# Editing a nanobody against NusB

The target is the transcription antitermination protein NusB from a Rhodospirillaceae bacterium.

Target sequence: MTQQNEKATGGSFAAKRLTRLVAVQALYQASYDEEDLGTILKRCLSESDAILNDEESGGERIGEKPDAQLLSQITQGVTQHRAALEEILAGALSEKFSAGRMEILLKTILLAGVFELHHHAEIPAGVIISDYVDVTHAFFNTKEPGLVNAVLDRLAKALRS

Starting nanobody, numbered sequentially rather than by an antibody scheme: QVQLVESGGGLVQPGGSLRLSCAASRSIRSFIRVGWYRQAPGKERESVASHFKGLFTDYADSVKGRFTISRDNAKNTVYLQMNSLKPEDTAVYYCTTRDLVTLEESWGQGTQVTVSS

All structures and binding changes here are computational predictions, not experimental observations.

## Trial 1: Leu100Arg

Q: What does Leu100Arg do in the binder's CDR3 loop?

A: The predicted effect is strongly positive, and this design becomes the parent, the base for further edits. Arginine keeps leucine's packing against target Leu18 and Ile51, gives up Leu21 and adds a hydrogen bond to Ser48. Its greasy stem and polar tip seem to suit this mixed surface. Binder Lys53 also gains a salt bridge to target Glu47.

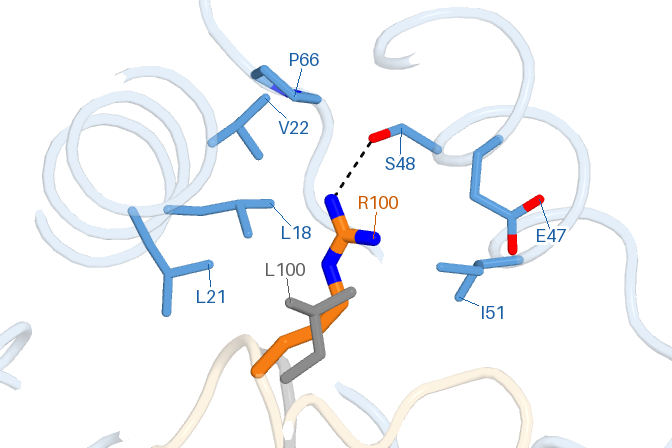
Leu100Arg, with the old side chain gray, the new one orange and target residues, including Leu18, Ser48 and Ile51, blue. In every panel, a dashed line is a polar contact in that particular model; a bond that most other predictions lack is treated as absent in the text.

## Trial 2: Gly54Asp/Glu105Lys

Q: How do the charge changes of Gly54Asp/Glu105Lys fare?

A: The pair greatly underperforms in silico. In the parent, the Gly54 backbone hydrogen-bonds to target Gln29, while binder Glu105 has no steady partner. The variant cannot be placed reliably on NusB, and neither edit can be singled out.

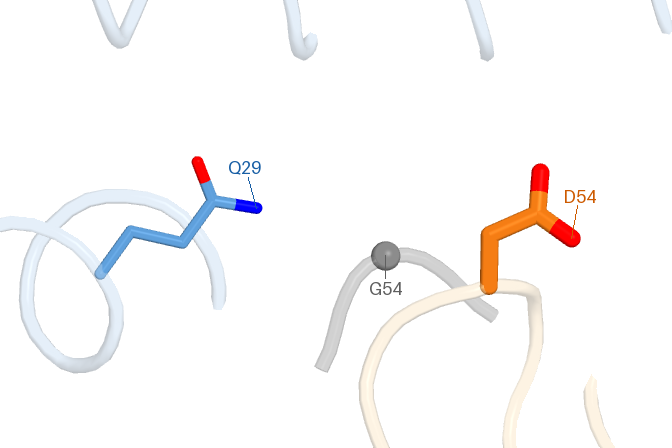
Gly54Asp beside target Gln29.

## Trial 3: Val34Met

Q: Does Val34Met in CDR1 make a difference?

A: The predicted effect is neutral, so the parent stays. Neither side chain makes steady contact with NusB, which plausibly explains the indifference.

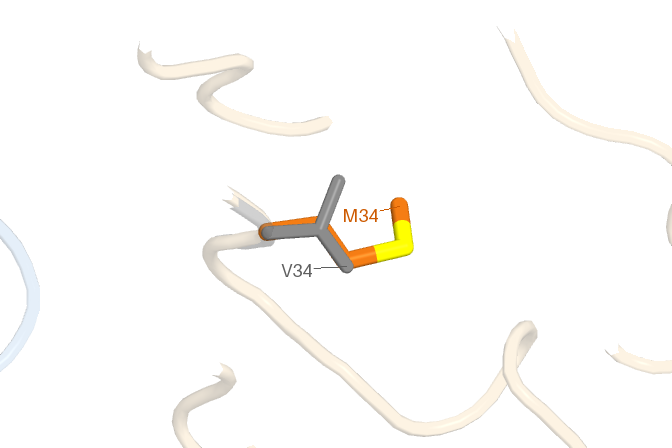
Val34Met, with no target residue near enough to draw.

## Trial 4: Arg98Gln

Q: What follows when Arg98Gln removes a CDR3 charge?

A: The predicted effect is strongly negative. The parent's arginine hydrogen-bonds to the backbone of target His137 and rests against Ala138. Glutamine yields no dependable pose, suggesting that arginine's reach or charge helps anchor the loop.

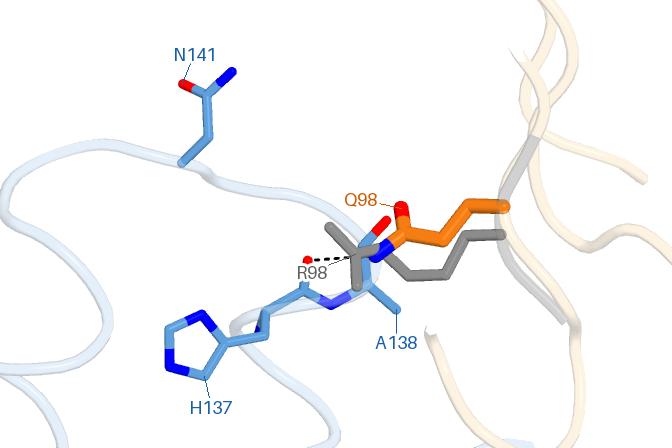
Arg98Gln near target His137, Ala138 and Asn141.

## Trial 5: Arg29His/Leu103Asn

Q: How does Arg29His/Leu103Asn compare with the parent?

A: It underperforms in silico by a wide margin. Binder position 29 trades a salt bridge with target Asp54 for packing against Ile51. Binder Leu103 lies against target Arg17 and Asp134, whereas asparagine only grazes Asp134. The nanobody also shifts, with some hydrogen bonds lost and others gained, and either edit could be responsible.

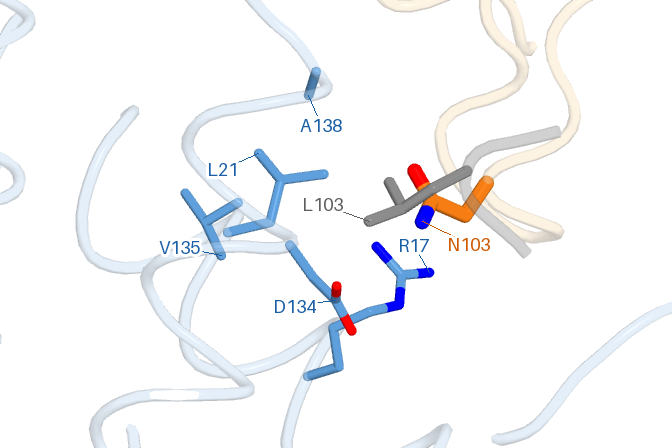
Leu103Asn near target Arg17, Leu21 and Asp134.

## Trial 6: Leu103Phe

Q: What about an aromatic ring, with Leu103Phe alone?

A: The predicted effect is large and negative. Phenylalanine retains target Arg17 and Asp134 and also reaches Leu21, Val135 and Ala138. These contacts do not explain the loss, but they show that touching more of the target need not help.

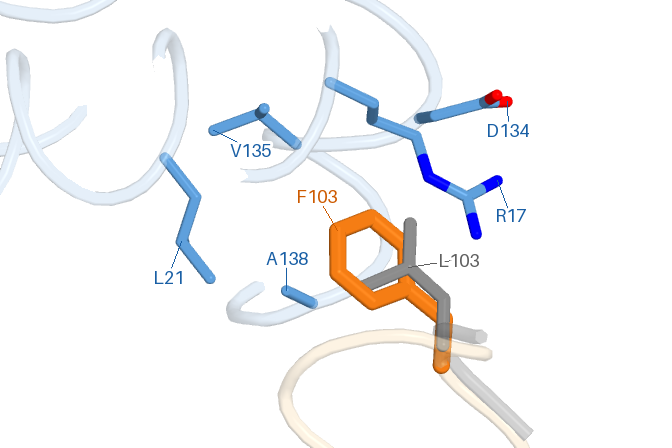
Leu103Phe among target Arg17, Leu21, Asp134, Val135 and Ala138.

## Trial 7: Phe56Val/Val101Phe

Q: What happens when Phe56Val/Val101Phe moves a ring from CDR2 to CDR3?

A: The design underperforms heavily in silico, with no trustworthy pose. The parent's Phe56 nestles among target Tyr28, Arg101, Met102 and Leu105. Binder Val101 touches target Leu18 and Glu64, and its backbone bonds to Arg17. Emptying the first site or crowding the second could be the cause.

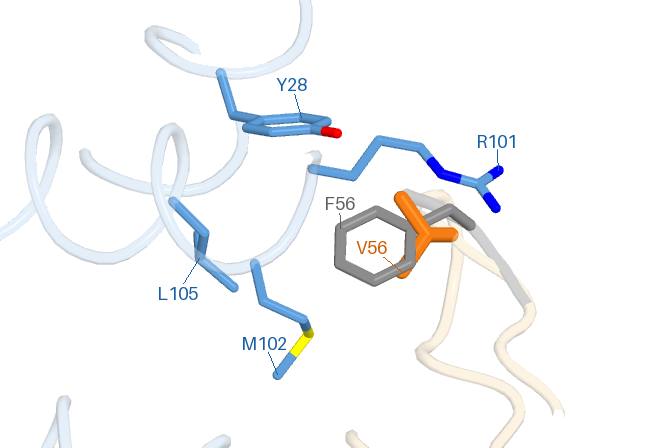
Phe56Val laid onto the parent's pose, by target Tyr28, Arg101, Met102 and Leu105.

## Trial 8: Gly54His/Arg98Gln

Q: What comes of the combination Gly54His/Arg98Gln?

A: Its predicted effect is strongly negative. Both positions supply hydrogen bonds in the parent, to target Gln29 and His137 respectively, and the variant has no reliable placement. Arg98Gln does similar damage alone, so this says little about histidine.

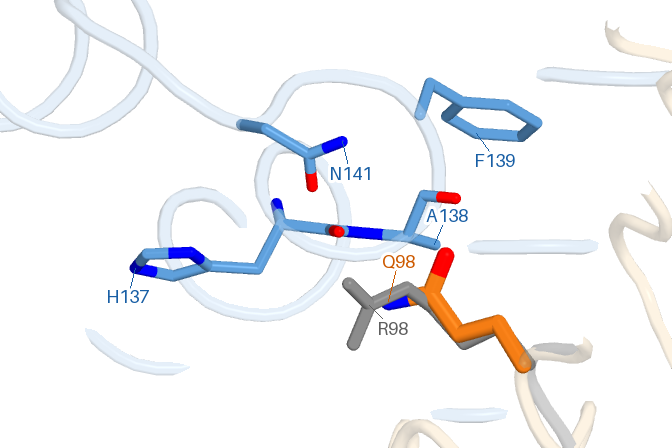
Arg98Gln overlaid on the parent's pose, near target His137, Ala138 and Asn141.

## Trial 9: Arg98Gly

Q: And if Arg98Gly removes that side chain entirely?

A: The variant underperforms in silico. Glycine loses the bond to target His137 and only brushes Ala138. The pose shifts: binder Arg33 gains a backbone partner in target Phe139, while binder Lys53 loses its bonds to target Gln25 and Glu47. This resettling may be why the loss is smaller than with glutamine.

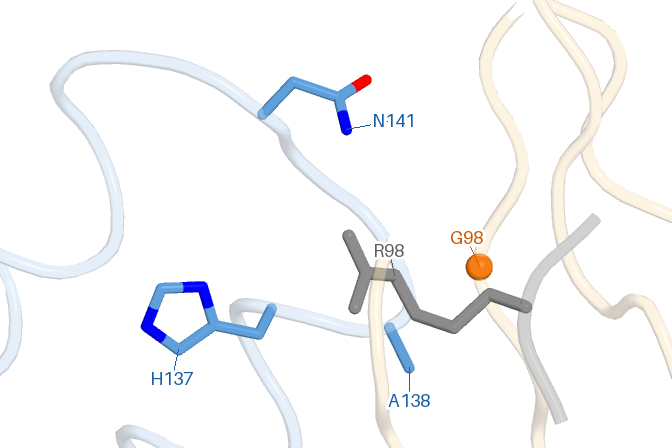
Arg98Gly beside target His137, Ala138 and Asn141.

## Trial 10: Ile32Val

Q: Does trimming one carbon with Ile32Val matter?

A: The edit outperforms the parent in silico and is carried forward. Valine in CDR1 keeps isoleucine's hydrophobic contacts with target Leu21 and Phe139 but no longer touches Gln25. It may ease crowding beside that polar residue, though the contacts alone do not establish this.

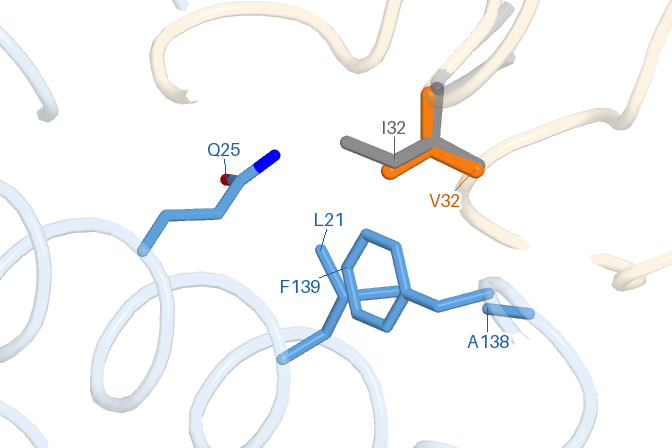
Ile32Val among target Leu21, Gln25 and Phe139.

## Trial 11: Arg100Ile

Q: How does a branched hydrophobic residue fare in Arg100Ile?

A: It underperforms sharply in silico. Isoleucine adds target Leu21 to arginine's Leu18 and Ile51 contacts, but binder Val32 loses target Leu21 and binder Val101 loses target Glu64. As with the original leucine, a purely greasy side chain seems less suitable. Arginine's bond to target Ser48 is absent from this parent's model, so it may not be the whole reason.

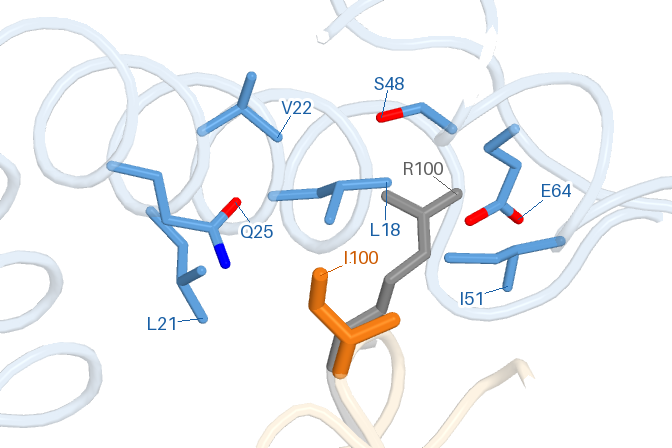
Arg100Ile near target Leu18, Leu21, Ser48 and Ile51.

## Trial 12: Arg29Lys/Asp99Phe

Q: What is the result of Arg29Lys/Asp99Phe?

A: The predicted effect is strongly negative, and no convincing pose emerges. Binder Arg29 forms salt bridges with target Glu47 and Asp54, while binder Asp99 merely skims target Ile62. Lysine might bridge both acids less well, or phenylalanine might disturb CDR3; the trial cannot separate these.

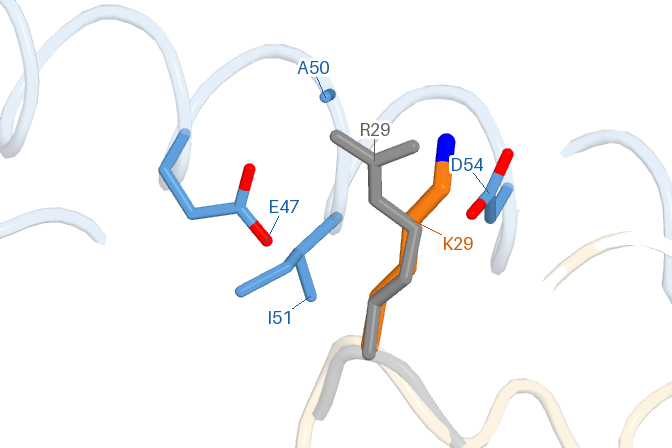
Arg29Lys laid onto the parent's pose, near target Glu47 and Asp54.

## Trial 13: Arg33Thr/Gly54His

Q: Where does Arg33Thr/Gly54His leave the design?

A: It greatly underperforms in silico. Threonine replaces arginine's faint contacts with a hydrogen bond to the backbone of target Ala138. Histidine keeps the backbone bond to target Gln29 and adds a bond to Glu47, against which binder Lys53 stops packing. These mostly added contacts leave the loss unexplained.

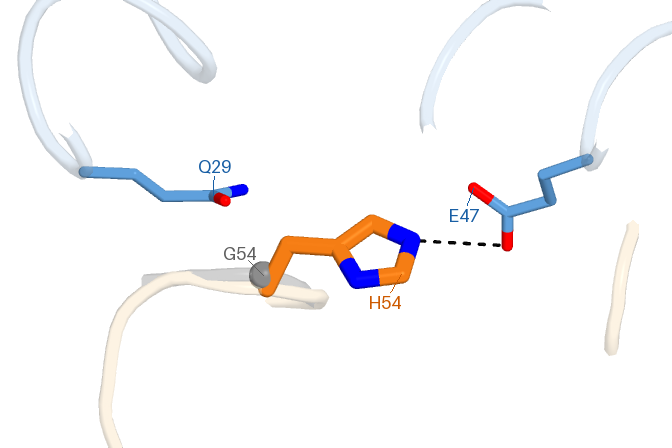
Gly54His beside target Gln29 and Glu47.

## Trial 14: Lys53Ser/Gly54Leu

Q: What do the neighbouring CDR2 edits Lys53Ser/Gly54Leu do?

A: Their predicted effect is positive, and both enter the parent. Serine gives up lysine's salt bridge to target Glu47, while leucine now packs against target Gln25 and Glu47. The backbone bonds to target Gln25 and Gln29 survive, and binder Asp58 gains contact with target Met102. New packing may outweigh the lost charge pair, but the credit belongs to the edits jointly.

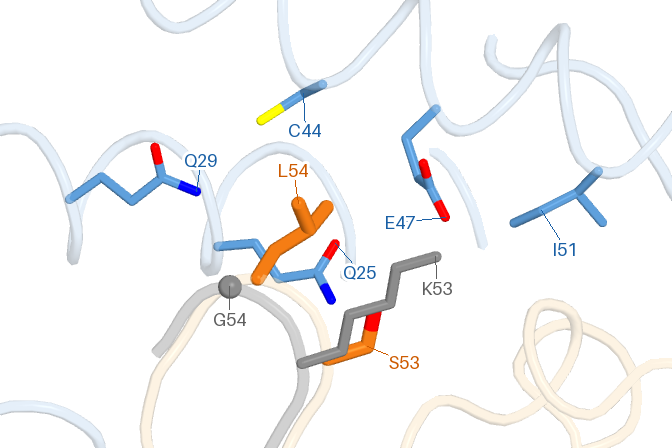
Lys53Ser/Gly54Leu near target Gln25, Gln29 and Glu47.

## Trial 15: Phe56Pro

Q: How does CDR2 respond to Phe56Pro?

A: The predicted effect is large and negative. Proline retains target Tyr28 but loses the ring's contacts with Arg101, Met102 and Leu105. It is probably too small to span this patch, and may also constrain the loop.

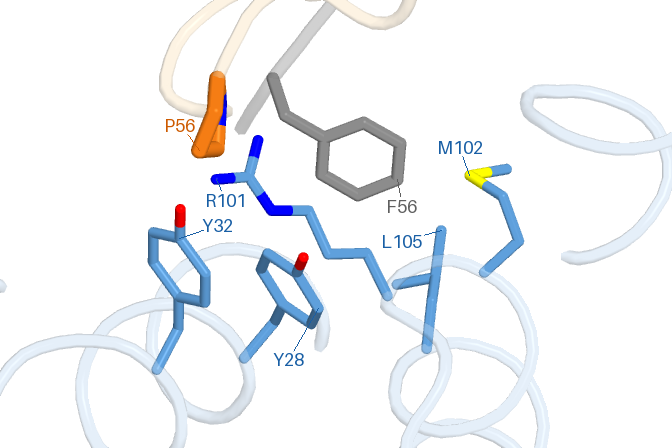
Phe56Pro by target Tyr28, Arg101, Met102 and Leu105.

## Trial 16: Phe56Met/Arg98Asp

Q: What of Phe56Met/Arg98Asp, a flexible side chain plus a charge reversal?

A: The variant underperforms severely in silico and cannot be positioned with confidence. It replaces both the ring against target Tyr28 and the arginine bonded to target His137. Aspartate cannot donate that hydrogen bond, but methionine's share of the loss is unknown.

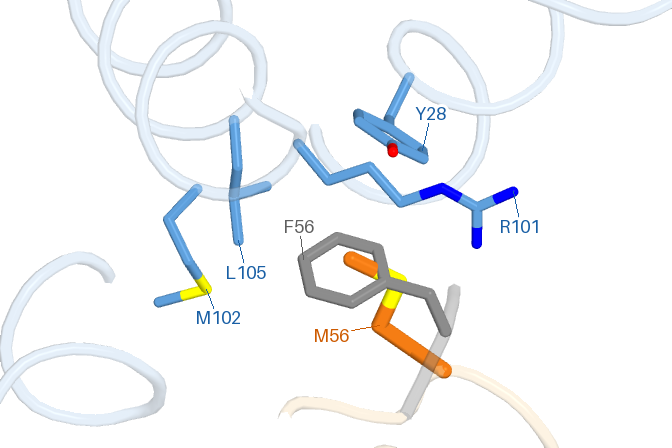
Phe56Met overlaid on the parent's pose, near target Tyr28, Met102 and Leu105.

## Trial 17: Arg29Leu

Q: What does Arg29Leu do on its own?

A: The predicted effect is negative. The salt bridges to target Glu47 and Asp54 disappear, leaving only a glancing contact with Ile51. This acidic patch appears to prefer a positively charged partner.

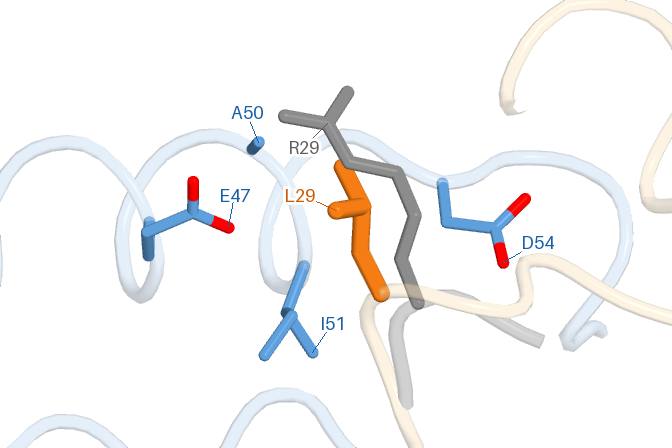
Arg29Leu near target Glu47, Ile51 and Asp54.

## Trial 18: Phe56Ile

Q: How does Phe56Ile, one hydrophobic residue for another, turn out?

A: It underperforms in silico by a large margin. No reliable pose remains once the ring leaves target Tyr28, Arg101, Met102 and Leu105. Hydrophobicity alone seems insufficient, and phenylalanine's size and flat face probably matter.

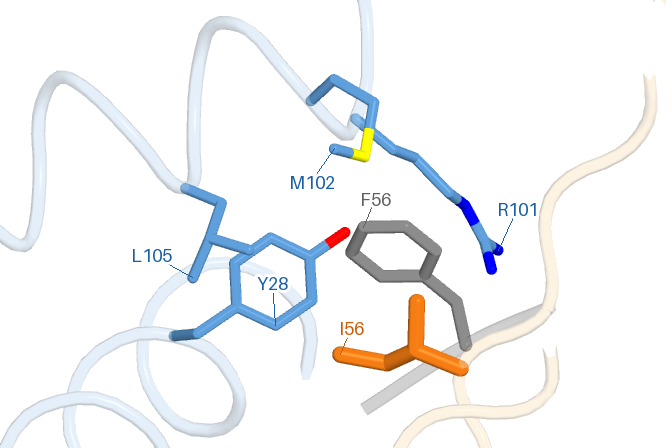
Phe56Ile laid onto the parent's pose, by target Tyr28, Arg101, Met102 and Leu105.

## The final design: Ile32Val/Lys53Ser/Gly54Leu/Leu100Arg

The best design comes from trial 14. It far outperforms the starting nanobody in silico, with a confidently modelled interface.

Final sequence: QVQLVESGGGLVQPGGSLRLSCAASRSIRSFVRVGWYRQAPGKERESVASHFSLLFTDYADSVKGRFTISRDNAKNTVYLQMNSLKPEDTAVYYCTTRDRVTLEESWGQGTQVTVSS

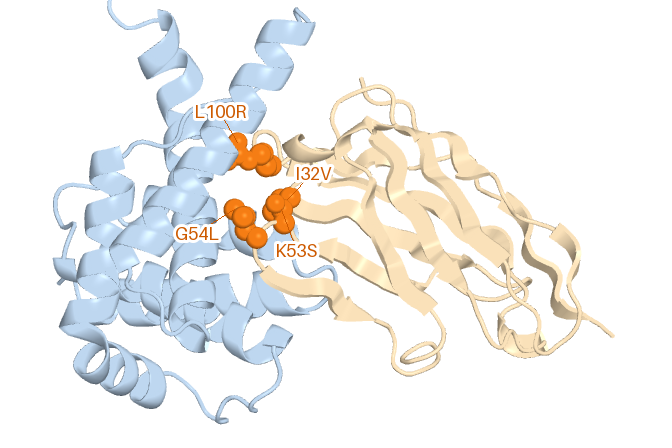
The final complex, with the target pale blue, the binder pale orange and side chains that differ from the start as orange spheres.

## What NusB wants from a binder

The predictions favor a hydrophobic CDR2, with aromatic Phe56 against target Tyr28, Arg101, Met102 and Leu105. Binder Phe52 and Leu55, never edited, extend this packing to target Phe139. Compact Val32 and the Ser53/Leu54 pair are preferred in the binder, with backbone bonds to target Gln25 and Gln29 intact.

They also favor arginine at three binder positions: 29 for target Glu47 and Asp54, 98 for the backbone of target His137, and 100 for the mixed surface of target Leu18, Ser48 and Ile51. At binder position 103, leucine is preferred to the bulkier phenylalanine.

The predictions disfavor shrinking Phe56, replacing those arginines with uncharged residues, and assuming that extra contacts make a better design.